The target was an ASCH domain-containing protein from Rhodobacterales.

Target sequence: MTNRHKMTFVNPTFHPGLNITVRHGDKWARLARIGDLIEIDGPEGVISAPVAGLLHCAEIADIPDGIMALEHDTDARNHTGLRRILDDIYGPTDSGLREVTVVFLTIE

Starting nanobody, numbered sequentially along the chain: DVQLQESGGGSVQAGGSLTLSCTASGLIYIIESMGWYRQAPGKERELIATITSGGTPNYKDSVQGRFIITRDNTGDNTKSTVTLQMNRLKPEDTAVYYCNTQLRHTDDQTWGQGTRVTVSS

In silico complex, binder last:
Amino acid sequence: MTNRHKMTFVNPTFHPGLNITVRHGDKWARLARIGDLIEIDGPEGVISAPVAGLLHCAEIADIPDGIMALEHDTDARNHTGLRRILDDIYGPTDSGLREVTVVFLTIE
Amino acid sequence: DVQLQESGGGSVQAGGSLTLSCTASGLIYIIESMGWYRQAPGKERELIATITSGGTPNYKDSVQGRFIITRDNTGDNTKSTVTLQMNRLKPEDTAVYYCNTQLRHTDDQTWGQGTRVTVSS
Repeated sequence: MTNRHKMTFVNPTFHPGLNITVRHGDKWARLARIGDLIEIDGPEGVISAPVAGLLHCAEIADIPDGIMALEHDTDARNHTGLRRILDDIYGPTDSGLREVTVVFLTIE
Repeated sequence: DVQLQESGGGSVQAGGSLTLSCTASGLIYIIESMGWYRQAPGKERELIATITSGGTPNYKDSVQGRFIITRDNTGDNTKSTVTLQMNRLKPEDTAVYYCNTQLRHTDDQTWGQGTRVTVSS
């Protein structure tokens, strides 16, 4: 069964092909499966993008550099940028670890 | 953090208009979108309109063409104001209207205190 999920994006401009969005915590690792559809509000209407993969990381630094470069959000295409955003939302972690989930999306 | 301040609302007769305002203050760059939900007595809260930080609006079918959501992009980096112009109001639009934000790279949301709108026949 294919489930549908809604995600909101700051800038819904994607590059063609494989994109990622990195999300705080483990929610998407628990909810989504490969082949599920992500509904995205964009300037030309709602886009449905299949989940091409999921990578749950205990720490932002565990995401390979090549995967980080696929982030649609230009402010989060490296580990430092993503950590700054999440630290600004939640404050720095006591443990030094920031749990995240990488959601891979295919954009046509 | 982001804090929300709502204003507007009140009572009008059917066919009338009202404007709701919601100002987000704090670290504005972390906001993904802002919008309104509403909750009528005995019903579930429903999303009625959103606008992304880039200015893209989206509307529930029942308000499309009657409600207009706009974003003020002329302020500084510390505040963002979104306005919901509600036209041709109907008694079924009677509800508490909640301002909402969604933040980037998370699914956490921030909610306003709620603004009562009453539309009398």

All structures and binding effects here are model predictions, and experiments might show otherwise.

The first design changed the binder's tyrosine 29 to asparagine and threonine 56 to glutamine. Tyr29, in CDR1, had packed against and hydrogen-bonded to target Asp88, while Thr56, in CDR2, had rested on target Pro43. The pair was predicted to destabilize the complex greatly, and no reliable binding pose emerged. Asparagine may have lacked the ring's reach and surface, though either substitution could have been responsible.

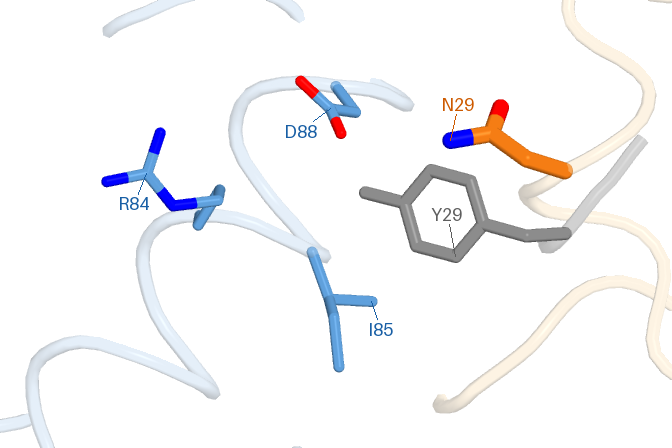
Tyrosine 29 to asparagine near target Arg84, Ile85 and Asp88, with the old side chain gray, the new one orange and target residues blue. Each close-up shows one of several predicted models, with close polar atoms joined by dashes; the text goes by what most predictions agree on, which may be fewer bonds.

Again from the start, CDR3 histidine 105 went to phenylalanine and aspartate 107 to glutamate. His105 had sat among target Ala76, Leu82 and Ile85, hydrogen-bonding to Asp73 and the backbone of Val22 and His24. Asp107 had formed salt bridges with target Arg23 and Lys27 and a hydrogen bond with Trp28. A large destabilization was predicted, with the binder's placement uncertain. Glutamate kept the charge, so if it was the cause, its extra length probably mattered.

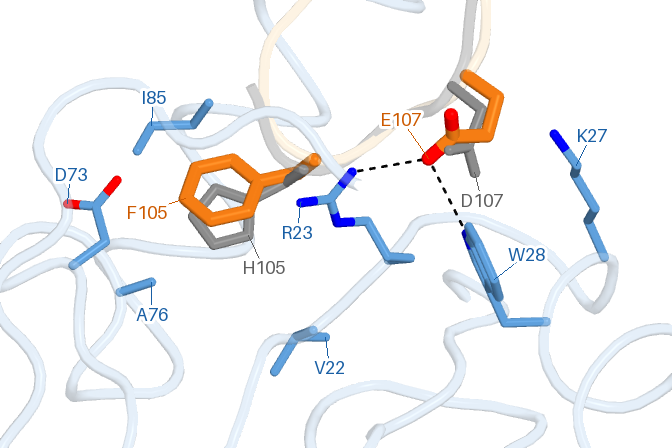
Histidine 105 to phenylalanine and aspartate 107 to glutamate, with target Val22, Arg23, Lys27, Trp28 and Asp73.

The next design took threonine 52 to serine, asparagine 58 to lysine and arginine 104 to lysine. The two CDR2 residues had only grazed target Phe9 and Asp41, respectively, while Arg104 in CDR3 had paired with target Asp73 and Asp75. These substitutions were predicted to stabilize the complex, and all were carried forward. In a shifted pose, Lys104 kept the salt bridges and Ser52 met target Asn11. Lys58 lay against target Asn11 and Glu44 and hydrogen-bonded to the Pro12 backbone. Its length and charge plausibly suited this acidic edge, though its contribution was not isolated.

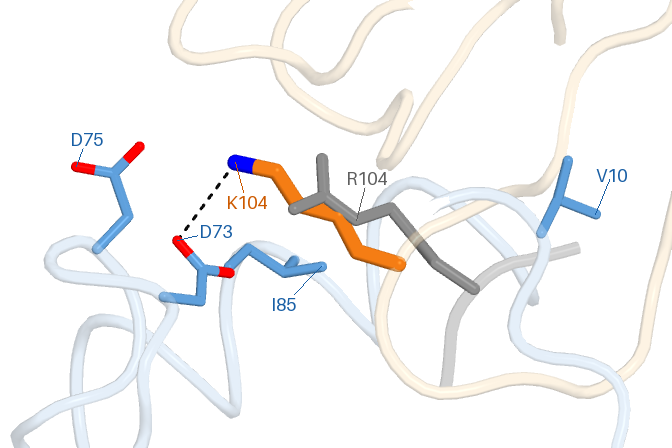
Arginine 104 to lysine, with target Val10, Asp73, Asp75 and Ile85.

On that new base, glutamate 32 became tryptophan and aspartate 107 became isoleucine. Glu32, in CDR1, had been hydrogen-bonded to target His72, and Asp107 had engaged target Arg23, Lys27 and Trp28. The model predicted a far less stable complex and could not settle on a pose. Isoleucine had no charge to offer the basic patch, and tryptophan may have crowded its surroundings.

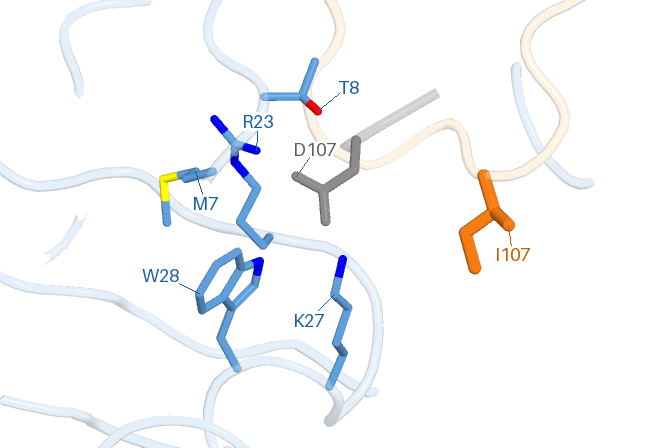
Aspartate 107 to isoleucine, overlaid on the earlier pose, with target Thr8, Arg23, Lys27 and Trp28.

Another design combined glutamate 32 to aspartate, asparagine 100 to glutamine and leucine 103 to tyrosine. Glu32 had reached target His72, while in CDR3 Asn100 had brushed target Val10 and Leu103 had packed against Ile89. Together they were predicted to destabilize the complex severely. Gln100 and Tyr103 kept the same neighbors, but Asp32 found no lasting partner, and binder Gln102 lost its hydrogen bond to the target's Val10 backbone. These modest differences did not explain so large an effect.

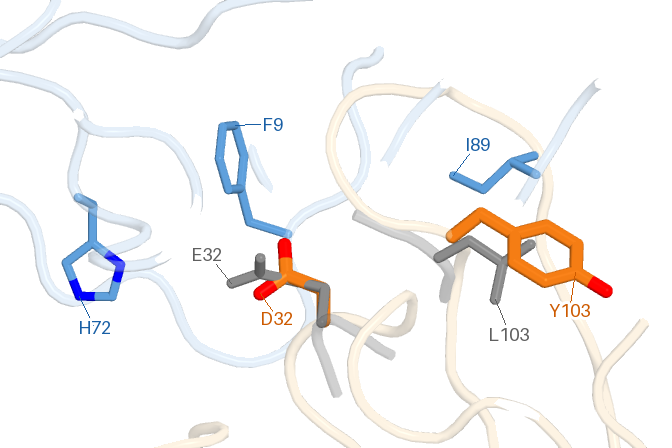
Glutamate 32 to aspartate and leucine 103 to tyrosine, with target Phe9, His72 and Ile89.

Tyrosine 59 to leucine, lysine 104 to tyrosine and aspartate 108 to tryptophan came next. Tyr59, in CDR2, had skimmed target Pro43 and Glu44. Lys104 had bridged to target Asp73 and Asp75, and Asp108 had hydrogen-bonded to target Tyr90. Predicted stability fell sharply, and no dependable pose remained. Removing the positive charge beside the target's aspartates was a plausible cause, as was the added bulk in CDR3.

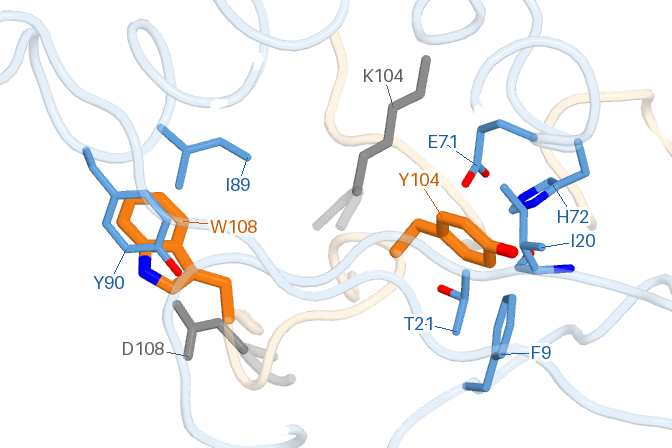
Lysine 104 to tyrosine and aspartate 108 to tryptophan, overlaid on the earlier pose, with target Glu71, His72, Ile89 and Tyr90.

The following design changed threonine 50 to asparagine, tyrosine 59 to phenylalanine and histidine 105 to phenylalanine. Thr50, in CDR2, had packed against target Val10, Asn11 and Pro43, Tyr59 had been peripheral, and His105 had occupied the pocket by target Leu82 and Ile85. This set was predicted to destabilize the complex. Phe105 stayed in the pocket but gave up the hydrogen bonds to target Val22 and Asp73. Asn50 lost Pro43, Phe59 remained peripheral, and binder Glu32 came close to the like-charged target Asp73. Lost packing or repulsion could have contributed.

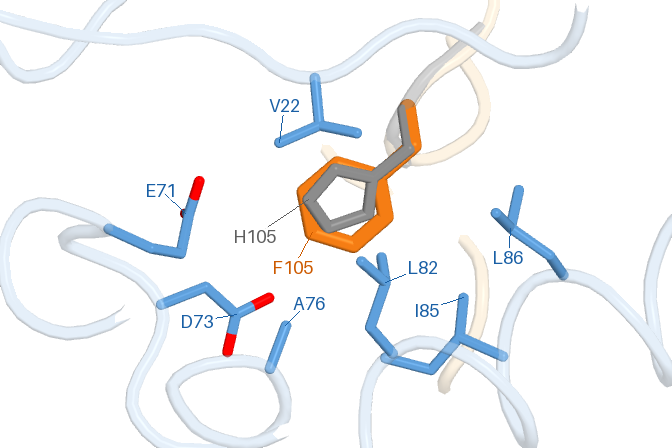
Histidine 105 to phenylalanine, with target Val22, Asp73, Ala76, Leu82, Ile85 and Leu86.

Histidine 105 to phenylalanine was then joined by serine 52 to methionine and aspartate 107 to asparagine. Ser52 had touched target Asn11, His105 had filled its pocket, and Asp107 had paired with target Arg23 and Lys27. The result was a large predicted destabilization, without a trustworthy pose. Since Phe105 had just been accommodated, suspicion fell on the bulkier methionine or on asparagine, which resembled aspartate but lacked its charge.

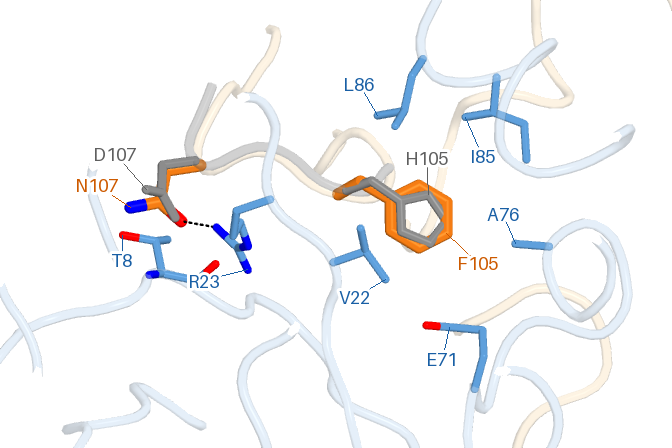
Histidine 105 to phenylalanine and aspartate 107 to asparagine, with target Val22, Arg23, Ala76 and Ile85.

A further design took glutamate 32 to aspartate, serine 33 to glycine and aspartate 108 to lysine. Glu32 and Asp108 had hydrogen-bonded to target His72 and Tyr90, respectively, and Ser33 had lightly touched target Val10 and Asn11. Predicted stability was essentially unchanged, so the best design so far stood. Asp32 scarcely reached His72, Gly33 made a main-chain hydrogen bond with Val10, and Lys108 lay against Tyr90. Gains and losses may have canceled, and a negative charge at binder position 108 appeared dispensable.

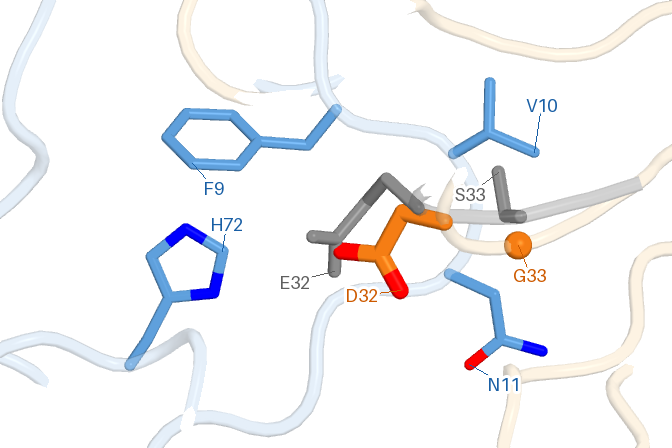
Glutamate 32 to aspartate and serine 33 to glycine, with target Phe9, Val10, Asn11 and His72.

In CDR3, threonine 106 was changed to isoleucine and aspartate 107 to tryptophan. Thr106 had made glancing contact with target Arg23 and Tyr90, beside the salt bridges of Asp107. The substitutions were predicted to destabilize the complex heavily, leaving its arrangement unresolved. Two hydrophobic side chains were probably a poor match for this charged surface.

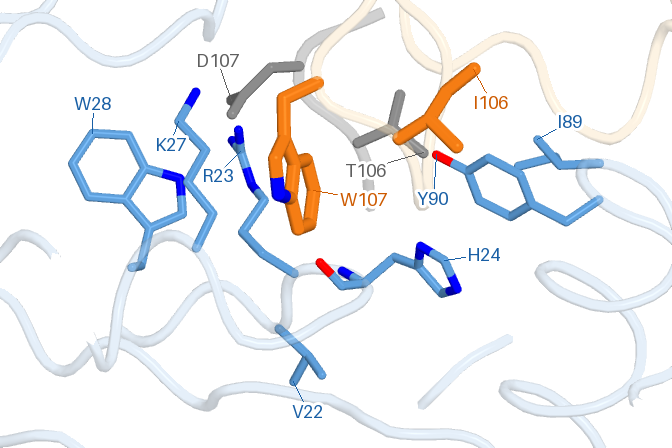
Aspartate 107 to tryptophan and threonine 106 to isoleucine, overlaid on the earlier pose, with target Arg23, Lys27, Trp28 and Tyr90.

The next combination was threonine 50 to asparagine, histidine 105 to phenylalanine and aspartate 107 to glycine. The old residues had contacted the target's Val10 and Asn11 loop, its Leu82 pocket and its basic patch, respectively. Here too the predicted destabilization was large, and the binder could not be placed reliably. An earlier design with Asn50 and Phe105 had held a pose, which pointed to the loss of the Asp107 side chain, although those designs also differed at position 59.

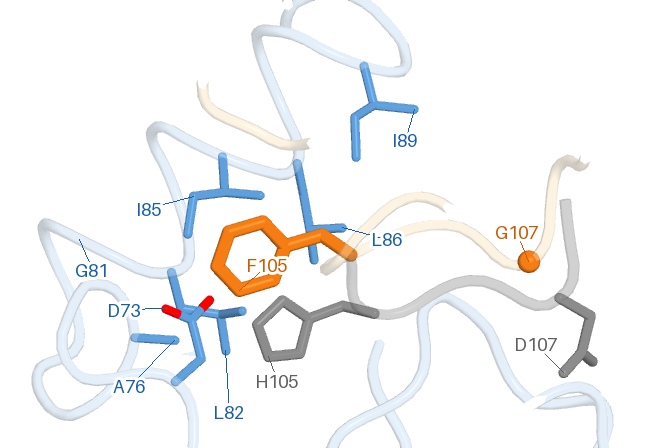
Histidine 105 to phenylalanine and aspartate 107 to glycine, overlaid on the earlier pose, with target Asp73, Ala76, Leu82 and Ile85.

Serine 33 to threonine was tried with two reversions, lysine 58 to asparagine and lysine 104 to arginine. Ser33 had bordered target Val10, Lys58 had reached target Asn11, Pro12 and Glu44, and Lys104 had paired with the target's aspartates. The complex was predicted to be much less stable. Arg104 preserved the salt bridges, but Thr33 had no steady contact, Asn58 packed only on target Pro43, and binder Leu47 and Thr50 came away from Val10. The damage therefore seemed to lie around CDR1 and CDR2.

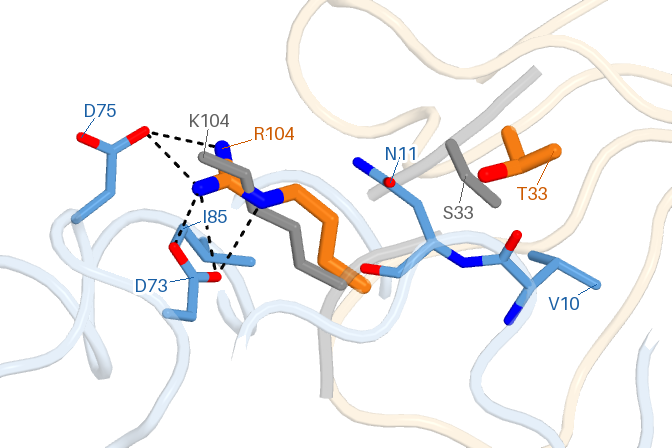
Lysine 104 to arginine and serine 33 to threonine, with target Val10, Asn11, Asp73, Asp75 and Ile85.

Within CDR1, leucine 27 went to lysine and serine 33 to glutamine. Leu27 had packed against target Asp88, and Ser33 had sat at the edge of target Val10 and Asn11. The prediction was that this pair would destabilize the complex. The new lysine did form a salt bridge with Asp88, but the pose moved, Gln33 made only faint contacts, and framework Leu47 left target Val10 and Gly42. A larger residue at position 33 may have displaced the binder.

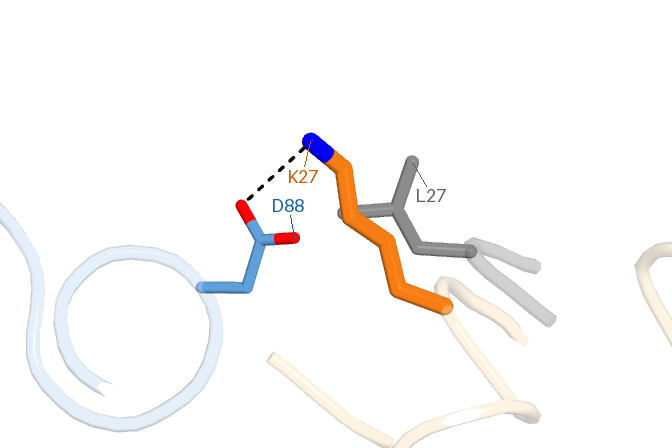
Leucine 27 to lysine beside target Asp88.

Isoleucine 30 to valine, serine 33 to asparagine and lysine 58 to asparagine followed. Ile30 had rested on target Ile89, Ser33 had grazed target Val10, and Lys58 had extended to target Glu44. This design also lowered predicted stability. Val30 kept Ile89 and Asn33 packed against Val10, but Asn58 merely brushed target Asp41. The pose shifted and binder Leu47 again lost contacts, consistent with crowding at position 33, the loss of the lysine, or both.

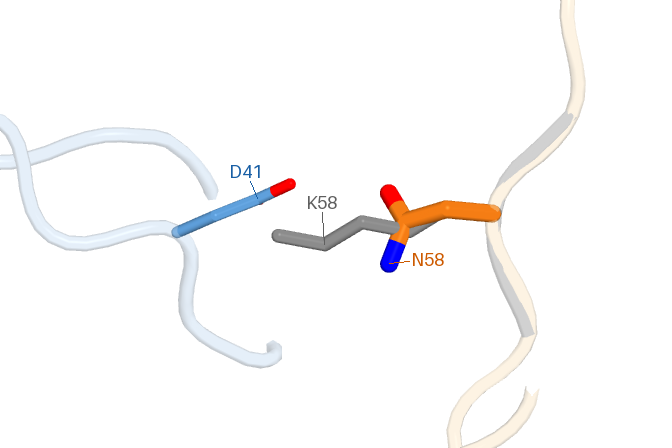
Lysine 58 to asparagine near target Asp41, with the old binder overlaid on the new pose.

Another CDR3 design changed glutamine 102 to lysine, leucine 103 to methionine and aspartate 107 to serine. Gln102 had hydrogen-bonded to the backbone of target Thr8 and Val10, Leu103 had covered target Ile89, and Asp107 had held the basic patch. A steep loss of stability was predicted, with no clear pose. Serine could not form salt bridges, and lysine could not accept hydrogen bonds as glutamine could, so either might have been the cause.

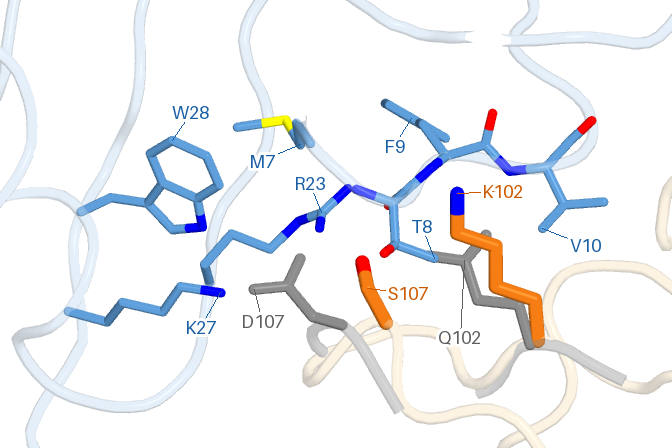
Aspartate 107 to serine and glutamine 102 to lysine, overlaid on the earlier pose, with target Thr8, Val10, Arg23, Lys27 and Trp28.

Glutamate 32 to aspartate and serine 33 to glycine were then combined with histidine 105 to phenylalanine. Glu32 had bonded to target His72, Ser33 had bordered target Val10 and Asn11, and His105 had made both polar and packing contacts in its pocket. The combination was predicted to stabilize the complex and became the best design so far. Phe105 packed among target Val22, Ala76, Leu82, Ile85 and Leu86 and kept the main-chain hydrogen bond to His24. Gly33 made little contact, and Asp32 sat near the like-charged target Asp73. The ring plausibly suited the hydrophobic lining, but its earlier showings suggested that any benefit depended on the accompanying substitutions.

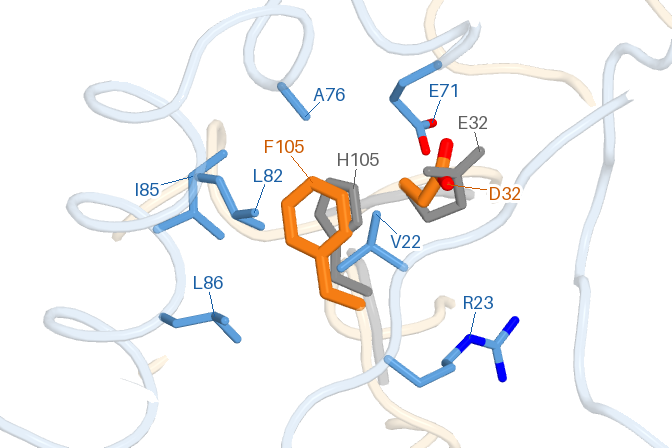
Histidine 105 to phenylalanine and glutamate 32 to aspartate, with target Val22, Ala76, Leu82, Ile85 and Leu86.

On this base, asparagine 100 became glutamine and leucine 103 became tyrosine. Asn100 had just reached target Val10, and Leu103 had packed against target Ile89. The pair was predicted to stabilize the complex further and was kept. Both residues retained their neighbors, while binder Gln102 traded its Val10 contacts for a hydrogen bond to target Thr8, and binder Asp108 regained its bond to target Tyr90. The same pair had fared badly with Asp32 when Ser33 and His105 were present, so Gly33, Phe105 or both apparently changed its effect. The contacts did not reveal how.

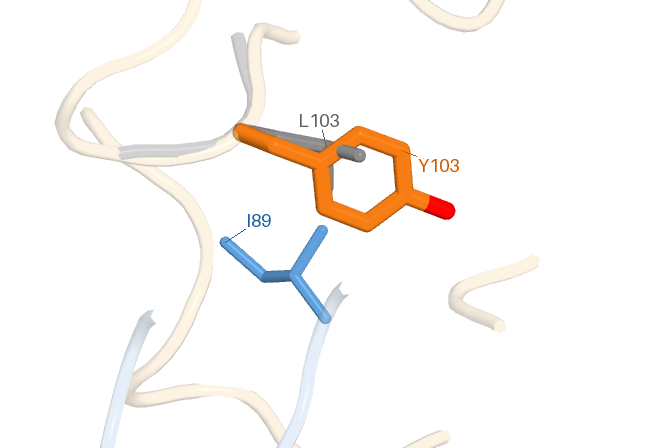
Leucine 103 to tyrosine beside target Ile89.

That design was the best overall, with a confidently modeled interface and a complex predicted to be far more stable than the starting one. It carried Asp32, Gly33, Ser52, Lys58, Gln100, Tyr103, Lys104 and Phe105.

Final sequence: DVQLQESGGGSVQAGGSLTLSCTASGLIYIIDGMGWYRQAPGKERELIATISSGGTPKYKDSVQGRFIITRDNTGDNTKSTVTLQMNRLKPEDTAVYYCQTQYKFTDDQTWGQGTRVTVSS

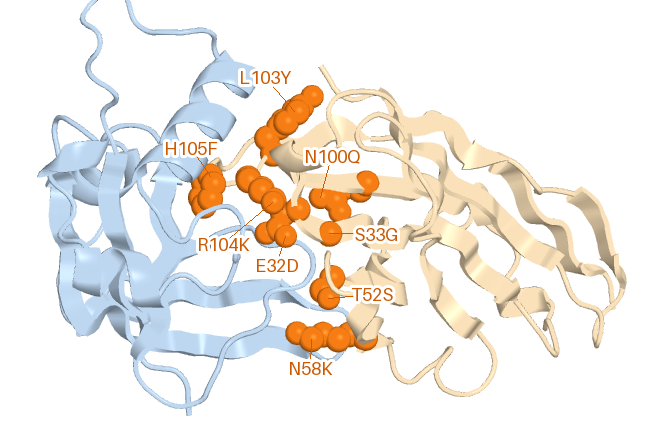
The whole final complex, with the target pale blue, the binder pale orange and side chains that differ from the start as orange spheres.

Overall, the predictions favored a CDR3 that matched three neighboring target surfaces. Binder position 104 called for lysine or arginine against target Asp73 and Asp75. Position 105 took a ring in the pocket around target Leu82 and Ile85, with phenylalanine in the best combination. Position 107 favored aspartate against target Arg23, Lys27 and Trp28. Every design that replaced it, even with glutamate, lost a reliable pose, although none changed it alone.

Around that core, the predictions favored binder Tyr29 against target Asp88, hydrophobic or aromatic residues at 30 and 103 over target Ile89, and Gln102 beside target Thr8. In CDR2, they favored Thr50, a small residue at 52 and lysine at 58 along the target's Asn11, Pro43 and Glu44. They argued against anything larger than serine at binder position 33, and against bulky aromatics replacing the charges at 32, 104 or 107. These preferences all came from combined substitutions, and several that fared poorly in one setting were predicted to stabilize the complex as part of another.